The site on this target is a small patch of helix and loop where aromatic and aliphatic side chains lie among polar and charged ones. A binder had to cover the nonpolar surface without burying polar groups that lacked a partner. The target was a LysM peptidoglycan-binding domain-containing protein from Haemophilus, possibly just one domain of it, and the binder was a 68-residue minibinder.

Target sequence: MCIRDRNSSVNNINKNLKKEKNTQTNNQKNIIPLYHKVTKNQTLYAISREYNIPVNILLSLNPHLKNGKVITGQKIRLREK

Starting binder: SSAVEEFEAAFRQFLATGSENDFDRAMMIFAINPRDQRAMYDLLERRYGGSGSRPYRRIKREARRFLQ

This is the structural model for those sequences.
Amino acid sequence: MCIRDRNSSVNNINKNLKKEKNTQTNNQKNIIPLYHKVTKNQTLYAISREYNIPVNILLSLNPHLKNGKVITGQKIRLREK
Amino acid sequence: SSAVEEFEAAFRQFLATGSENDFDRAMMIFAINPRDQRAMYDLLERRYGGSGSRPYRRIKREARRFLQ
Repeated sequence: MCIRDRNSSVNNINKNLKKEKNTQTNNQKNIIPLYHKVTKNQTLYAISREYNIPVNILLSLNPHLKNGKVITGQKIRLREK
Repeated sequence: SSAVEEFEAAFRQFLATGSENDFDRAMMIFAINPRDQRAMYDLLERRYGGSGSRPYRRIKREARRFLQ
């Protein structure tokens, strides 16, 4: 993590935090796996956040889910092959 | 019995517990009922907007992403 723990010690300076070094988004780690195995107490919404994939996309990839419900151990498709 | 009623019940559970599971459950109901999302959002604002509570603000912010 190349974070720099800085208190903006500047008195009245605006935080000109330029989003220059824009790190790659989390939704693009290396490769999103084809499937995700549901962990205990995990919801489809939580999977959506983990991979940064909109819930409606996950629902379209997994049309057999009833009301988006998932169970532990189930494999959830995250992308097309 | 309606999707809006289901959403409000899930939101009230989240309001009571603050748990991530209850947040996720409420947001799942919101997300899978696109035709009711505006009504759910308006209900949130009408019935819970005066409180300004953290659970309300969190759900409102997330729900706005669906309404763009």

All structures and binding effects described here were computed, and none was measured. Each candidate was made from the running best and compared with it. Mutated residues always belong to the binder.

## Candidate 1

Arginine went in place of Glu20, in helix 2. The starting design had no reliable binding mode, so the glutamate had no known contacts. The mutation was expected to enhance affinity greatly, and this candidate became the running best. The binder now docked, but Arg20 held no lasting contact with the target, leaving the benefit of the charge reversal unexplained.

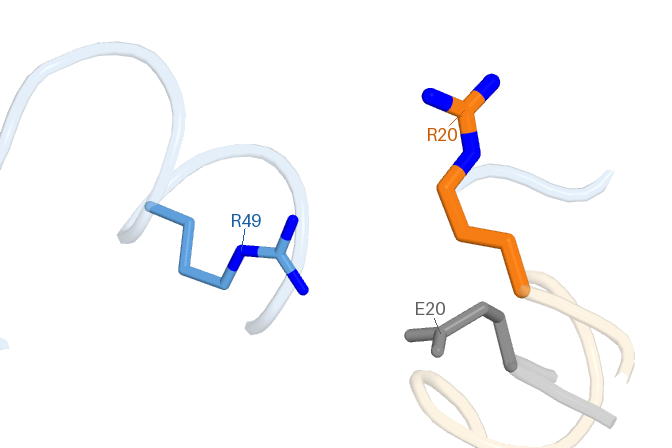
Arginine in place of Glu20 near target Arg49, with the old side chain gray, the new one orange and target residues blue. In every panel, a dashed line is a polar contact in that particular model; only those that persist from model to model count as bonds in the text.

## Candidate 2

Helix 2 received asparagine in place of Arg25, which had no stable target contact, and valine in place of Ile32, which lay against target Asn67. The pair was predicted to impair binding severely and was discarded. No dependable complex emerged, and either mutation could have been responsible.

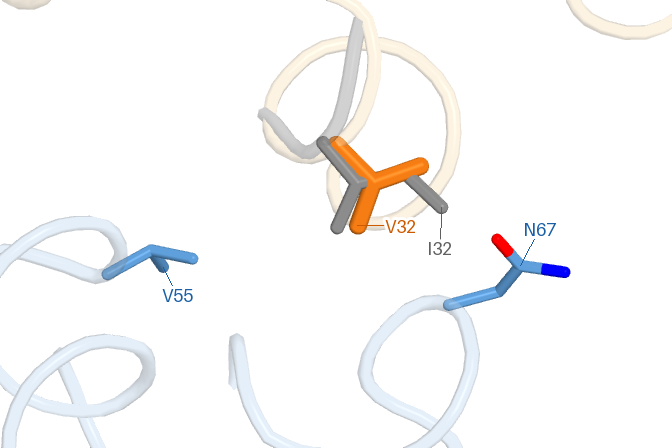
Valine in place of Ile32, overlaid on the earlier design's pose, with target Val55 and Asn67.

## Candidate 3

Serine was put in place of Gly50, a helix 3 residue away from the target. This candidate was predicted to bind more weakly and was dropped. The serine did not reach the target either, so any effect was presumably indirect.

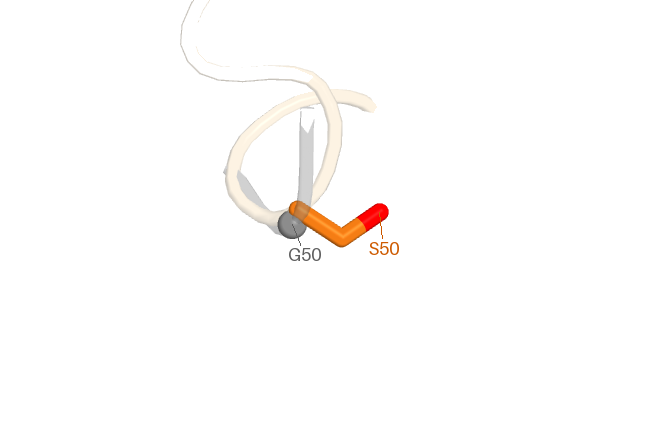
Serine in place of Gly50, with the old binder overlaid on the new pose and no target residue near enough to draw.

## Candidate 4

This candidate had isoleucine in place of Met27 and threonine in place of Ile32. The old side chains rested on target Tyr45 and Asn67, respectively. It was expected to be a much weaker binder and was set aside. Its placement on the target became uncertain, perhaps because two nonpolar contacts were reshaped at once.

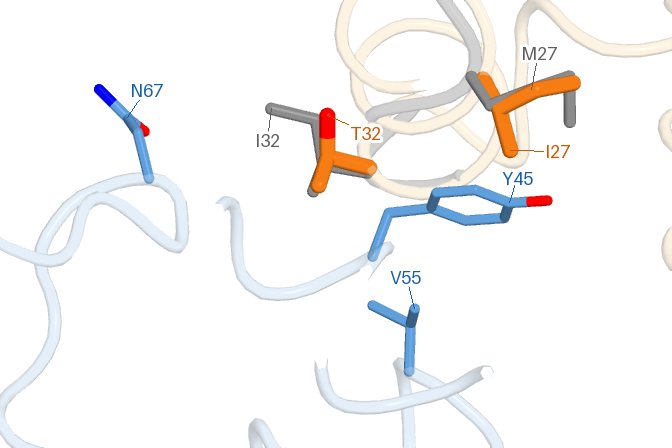
Isoleucine in place of Met27 and threonine in place of Ile32, overlaid on the earlier pose, with target Tyr45, Val55 and Asn67.

## Candidate 5

Isoleucine in place of Met28 came with methionine in place of Arg65. Met28, in helix 2, covered target Leu44, Tyr45 and Gly68, while Arg65, in helix 4, had no regular partner on the target. The combination was predicted to be strongly deleterious and was not kept. Docking became unreliable. Isoleucine branches next to the backbone and may have fitted poorly here, though its effect was not isolated.

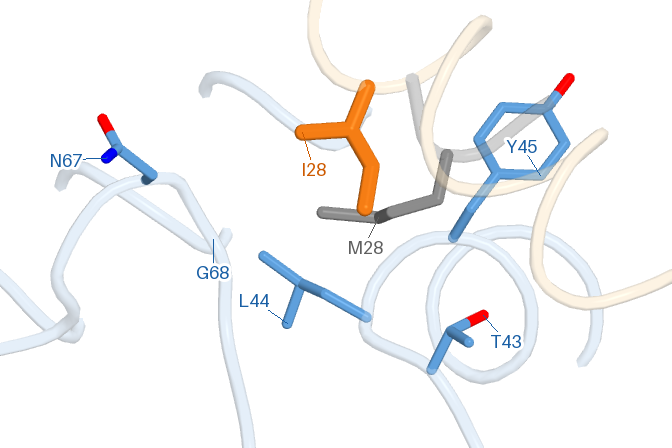
Isoleucine in place of Met28, with target Thr43, Leu44, Tyr45, Asn67 and Gly68.

## Candidate 6

The mutations were tryptophan in place of Asp24 (helix 2) and glycine in place of Glu62 (helix 4). Both old residues touched target Tyr45, and Glu62 also hydrogen-bonded to it. Together they were expected to reduce affinity sharply, and the running best stood. No credible binding mode remained. Tryptophan may have crowded the tyrosine, or glycine may have loosened helix 4.

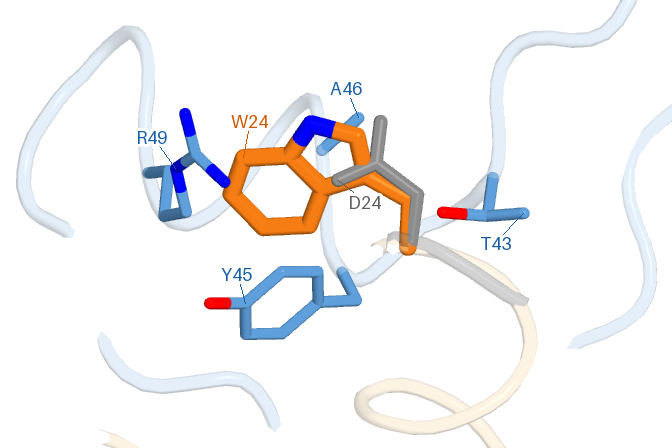
Tryptophan in place of Asp24, overlaid on the earlier pose, with target Thr43, Tyr45, Ala46 and Arg49.

## Candidate 7

Valine in place of Ile32, the residue lying against target Asn67, was tried alone. It was predicted to bind far more weakly and was rejected. Removing just one methylene group cost the complex its defined arrangement, suggesting a need for isoleucine's reach. This mutation could account for the result of candidate 2.

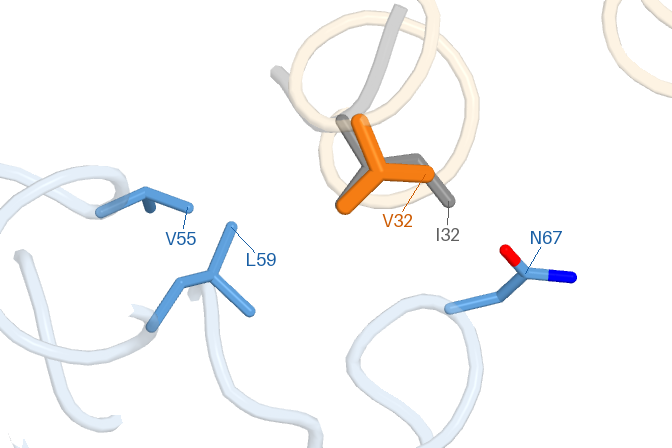
Valine in place of Ile32, with target Val55, Leu59 and Asn67.

## Candidate 8

Threonine in place of Phe23 was combined with methionine in place of Ile32. The phenylalanine, in helix 2, leaned on target Tyr45, and the isoleucine on target Asn67. A large impairment of binding was predicted, and neither mutation was kept. The binder found no settled position, possibly through loss of the aromatic contact or of isoleucine's branched shape.

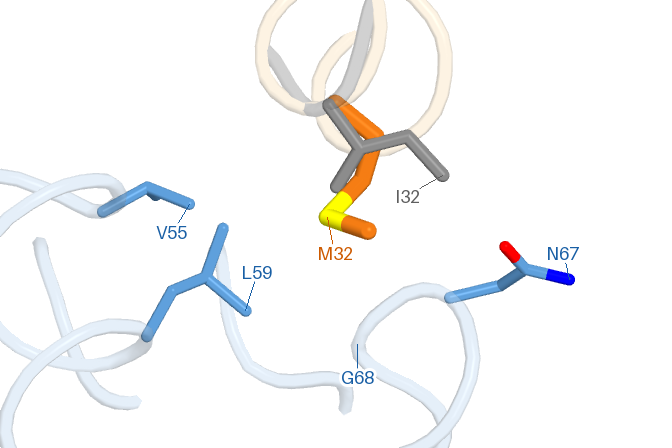
Methionine in place of Ile32, overlaid on the earlier pose, with target Val55, Leu59, Asn67 and Gly68.

## Candidate 9

Asparagine in place of Arg25, which made no persistent target contact, was the only mutation. It was expected to reduce affinity greatly and was not adopted. Asn25 stayed clear of the target, but the binder shifted. Its Asp24 gained packing and a hydrogen bond with target Thr43, and its Met28 reached target Val55, while its Phe23 and Phe66 left target Tyr45. The lost aromatic packing probably outweighed the gains.

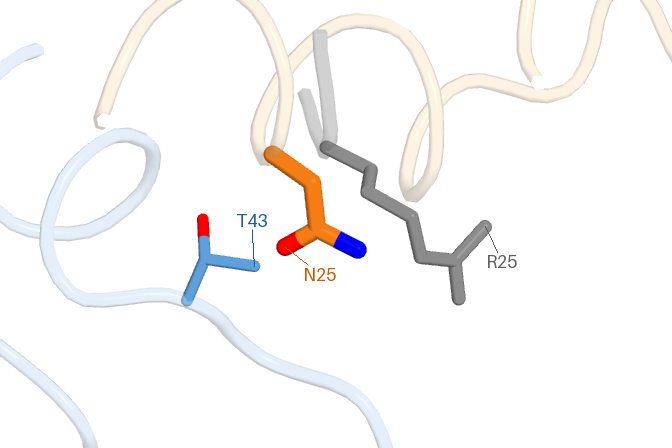
Asparagine in place of Arg25, with target Thr43.

## Candidate 10

Asparagine in place of Arg25 was paired with serine in place of Gly50. Neither old residue consistently touched the target. Although each mutation had fared badly alone, together they were predicted to improve binding, and both entered the running best. The binder moved, with Asn25 just grazing target Thr43 and Ser50 still out of contact. These contacts did not explain the reversal.

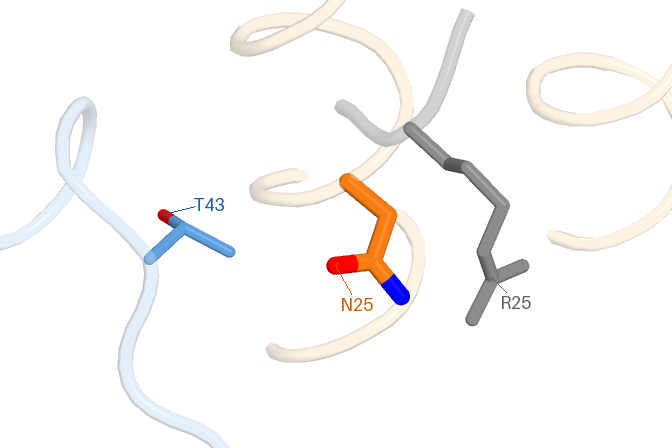
Asparagine in place of Arg25, with target Thr43.

## Candidate 11

Helix 2 took valine in place of Met28 and tyrosine in place of Ala31. The methionine now spanned target Thr43, Leu44, Tyr45 and Gly68, and the alanine met target Val55. The result was expected to be a far weaker binder and was discarded. No trustworthy complex formed. Valine shares the branching of the isoleucine tried at position 28, and tyrosine may have overfilled the alanine's space.

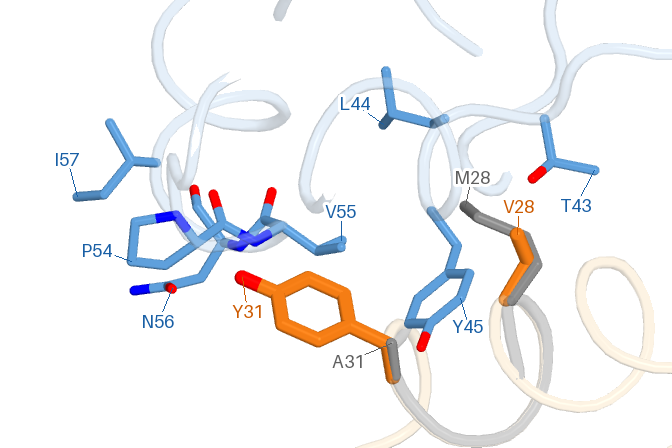
Valine in place of Met28 and tyrosine in place of Ala31, overlaid on the earlier pose, with target residues including Leu44, Tyr45 and Val55.

## Candidate 12

Tyrosine in place of Phe14 accompanied asparagine in place of Met28. Phe14, in helix 1, lay off the interface, whereas Met28 covered target Thr43, Leu44, Tyr45 and Gly68. This candidate was predicted to bind more tightly and became the running best.

Asn28 packed against target Thr43 and Tyr45 and hydrogen-bonded to the backbone of Leu44 and Tyr45. Binder Ile32 lost touch with target Asn67, and Tyr14 made no lasting contact. An amide can satisfy backbone groups that methionine, isoleucine and valine can only cover. That was the likeliest source of the gain, although the mutations were never separated.

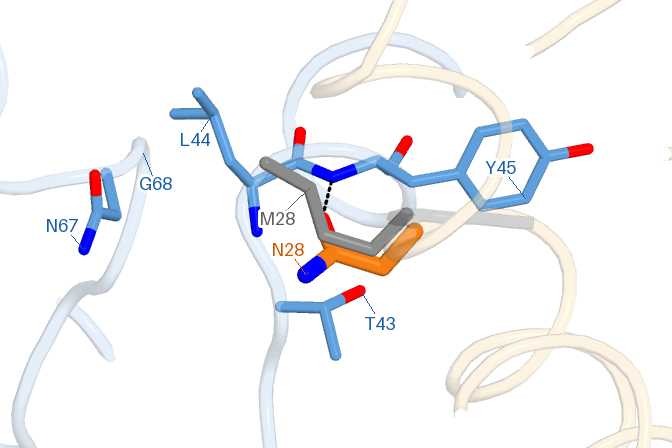
Asparagine in place of Met28, with target Thr43, Leu44, Tyr45, Asn67 and Gly68.

## Candidate 13

Phenylalanine went in place of Tyr41, a helix 3 residue outside the interface. The mutation was predicted to be neutral and was not carried forward. Phe41 also stayed off the target, so the hydroxyl apparently mattered little.

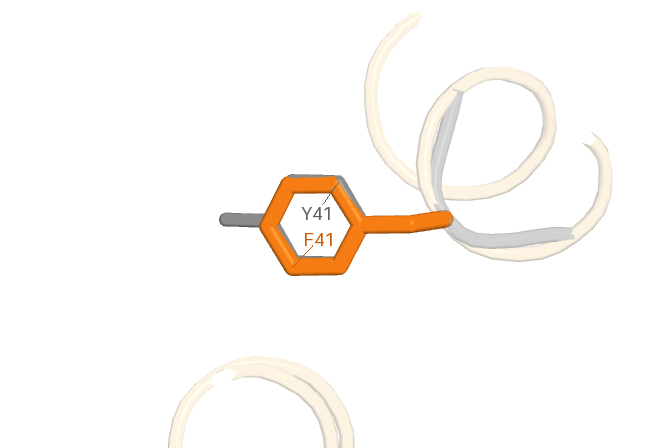
Phenylalanine in place of Tyr41, with the old binder overlaid on the new pose and no target residue near enough to draw.

## Candidate 14

This candidate carried tryptophan in place of Ala31 and tyrosine in place of Ile32, whose side chains had met target Val55 and Gly68, respectively. It was predicted to bind much more weakly and was dropped. The docking was no longer well defined, plausibly because the large rings held helix 2 away from the target.

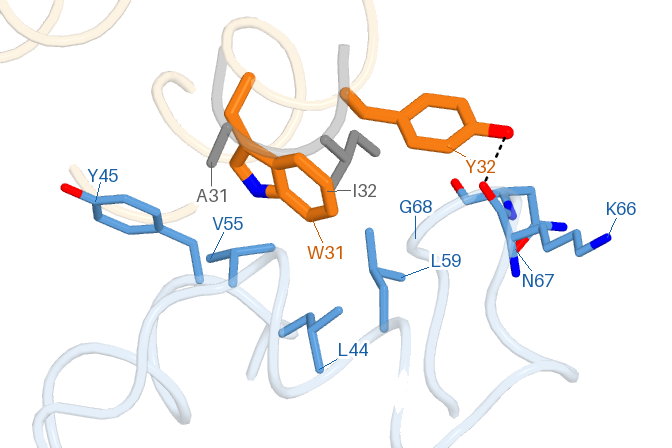
Tryptophan in place of Ala31 and tyrosine in place of Ile32, with target residues including Val55, Asn67 and Gly68.

## Candidate 15

Valine in place of Phe30 was joined by serine in place of Glu62. Phe30, in helix 2, had no stable target contact, while Glu62 packed against and hydrogen-bonded to target Tyr45. Affinity was expected to stay about the same, and the running best was retained. Ser62 only brushed target Ile3 and Tyr45. The binder shifted, bringing its Arg20, Phe23 and Ile32 against target Met1, Ile3 and Lys69, respectively, which may have offset the lost hydrogen bond.

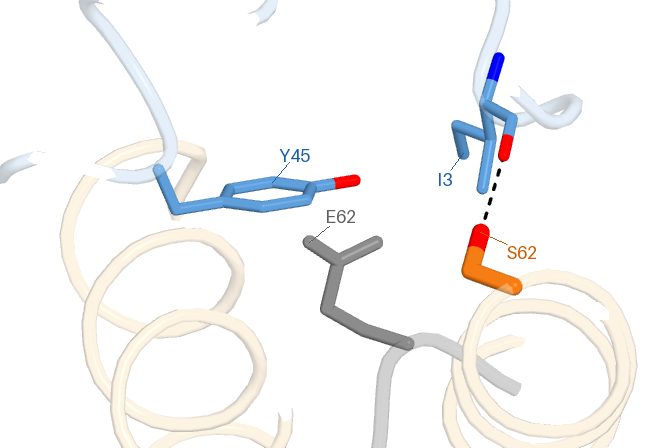
Serine in place of Glu62, with target Ile3 and Tyr45.

## Candidate 16

Glutamate in place of Phe23 came with tyrosine in place of Met27. Both original side chains rested on target Tyr45. The pair was predicted to be deleterious and was not kept. Tyr27 preserved its contact with Tyr45, and binder Ile32 picked up target Lys69, but Glu23 fell away from the target. Losing the phenyl ring was a plausible cause, as in candidate 8, though neither candidate isolated it.

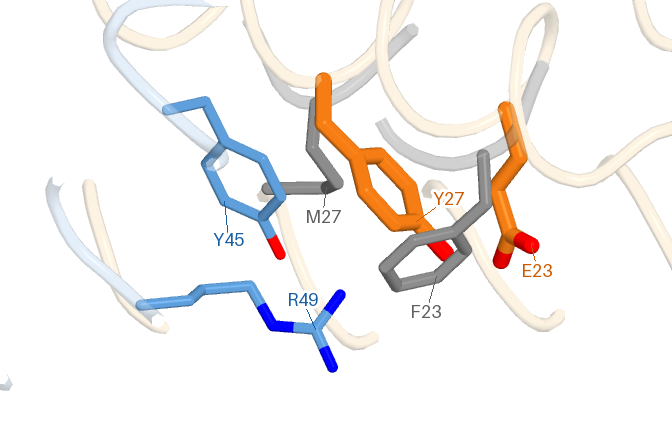
Glutamate in place of Phe23 and tyrosine in place of Met27, with target Tyr45 and Arg49.

## The overall best

Candidate 12 was the best design, with a confidently modelled interface, and was expected to be a far stronger binder than the start. It carried Tyr14, Arg20, Asn25, Asn28 and Ser50.

Final binder: SSAVEEFEAAFRQYLATGSRNDFDNAMNIFAINPRDQRAMYDLLERRYGSSGSRPYRRIKREARRFLQ

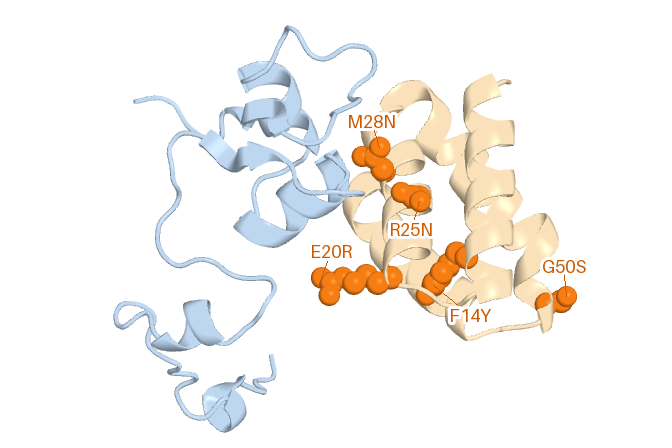
The whole final complex, with the target pale blue, the binder pale orange and side chains that differ from the start as orange spheres.

## What the target wanted

The predictions favored a binder that surrounded target Tyr45, using aromatic rings at binder positions 23 and 66, methionine at 27, and Asp24 and Glu62. Asp24 also formed a salt bridge with target Arg49, as did binder Glu6, in helix 1, with target Lys69. The hydrogen bond from Glu62 appeared dispensable when other contacts took over. Arginine was favored over glutamate at position 20, despite lying near the like charge of target Arg49.

Along helix 2, the predictions favored a small amide at 28 to pair with the backbone of target Leu44 and Tyr45, alanine at 31 against target Val55, and isoleucine at 32 beside target Gly68. They disfavored shortening Ile32 to valine, and Asn25 or Ser50 without the other. On the evidence of paired mutations only, they also argued against other replacements of Ile32, beta-branched residues at 28, large rings at 24 or 31, and polar residues at 23.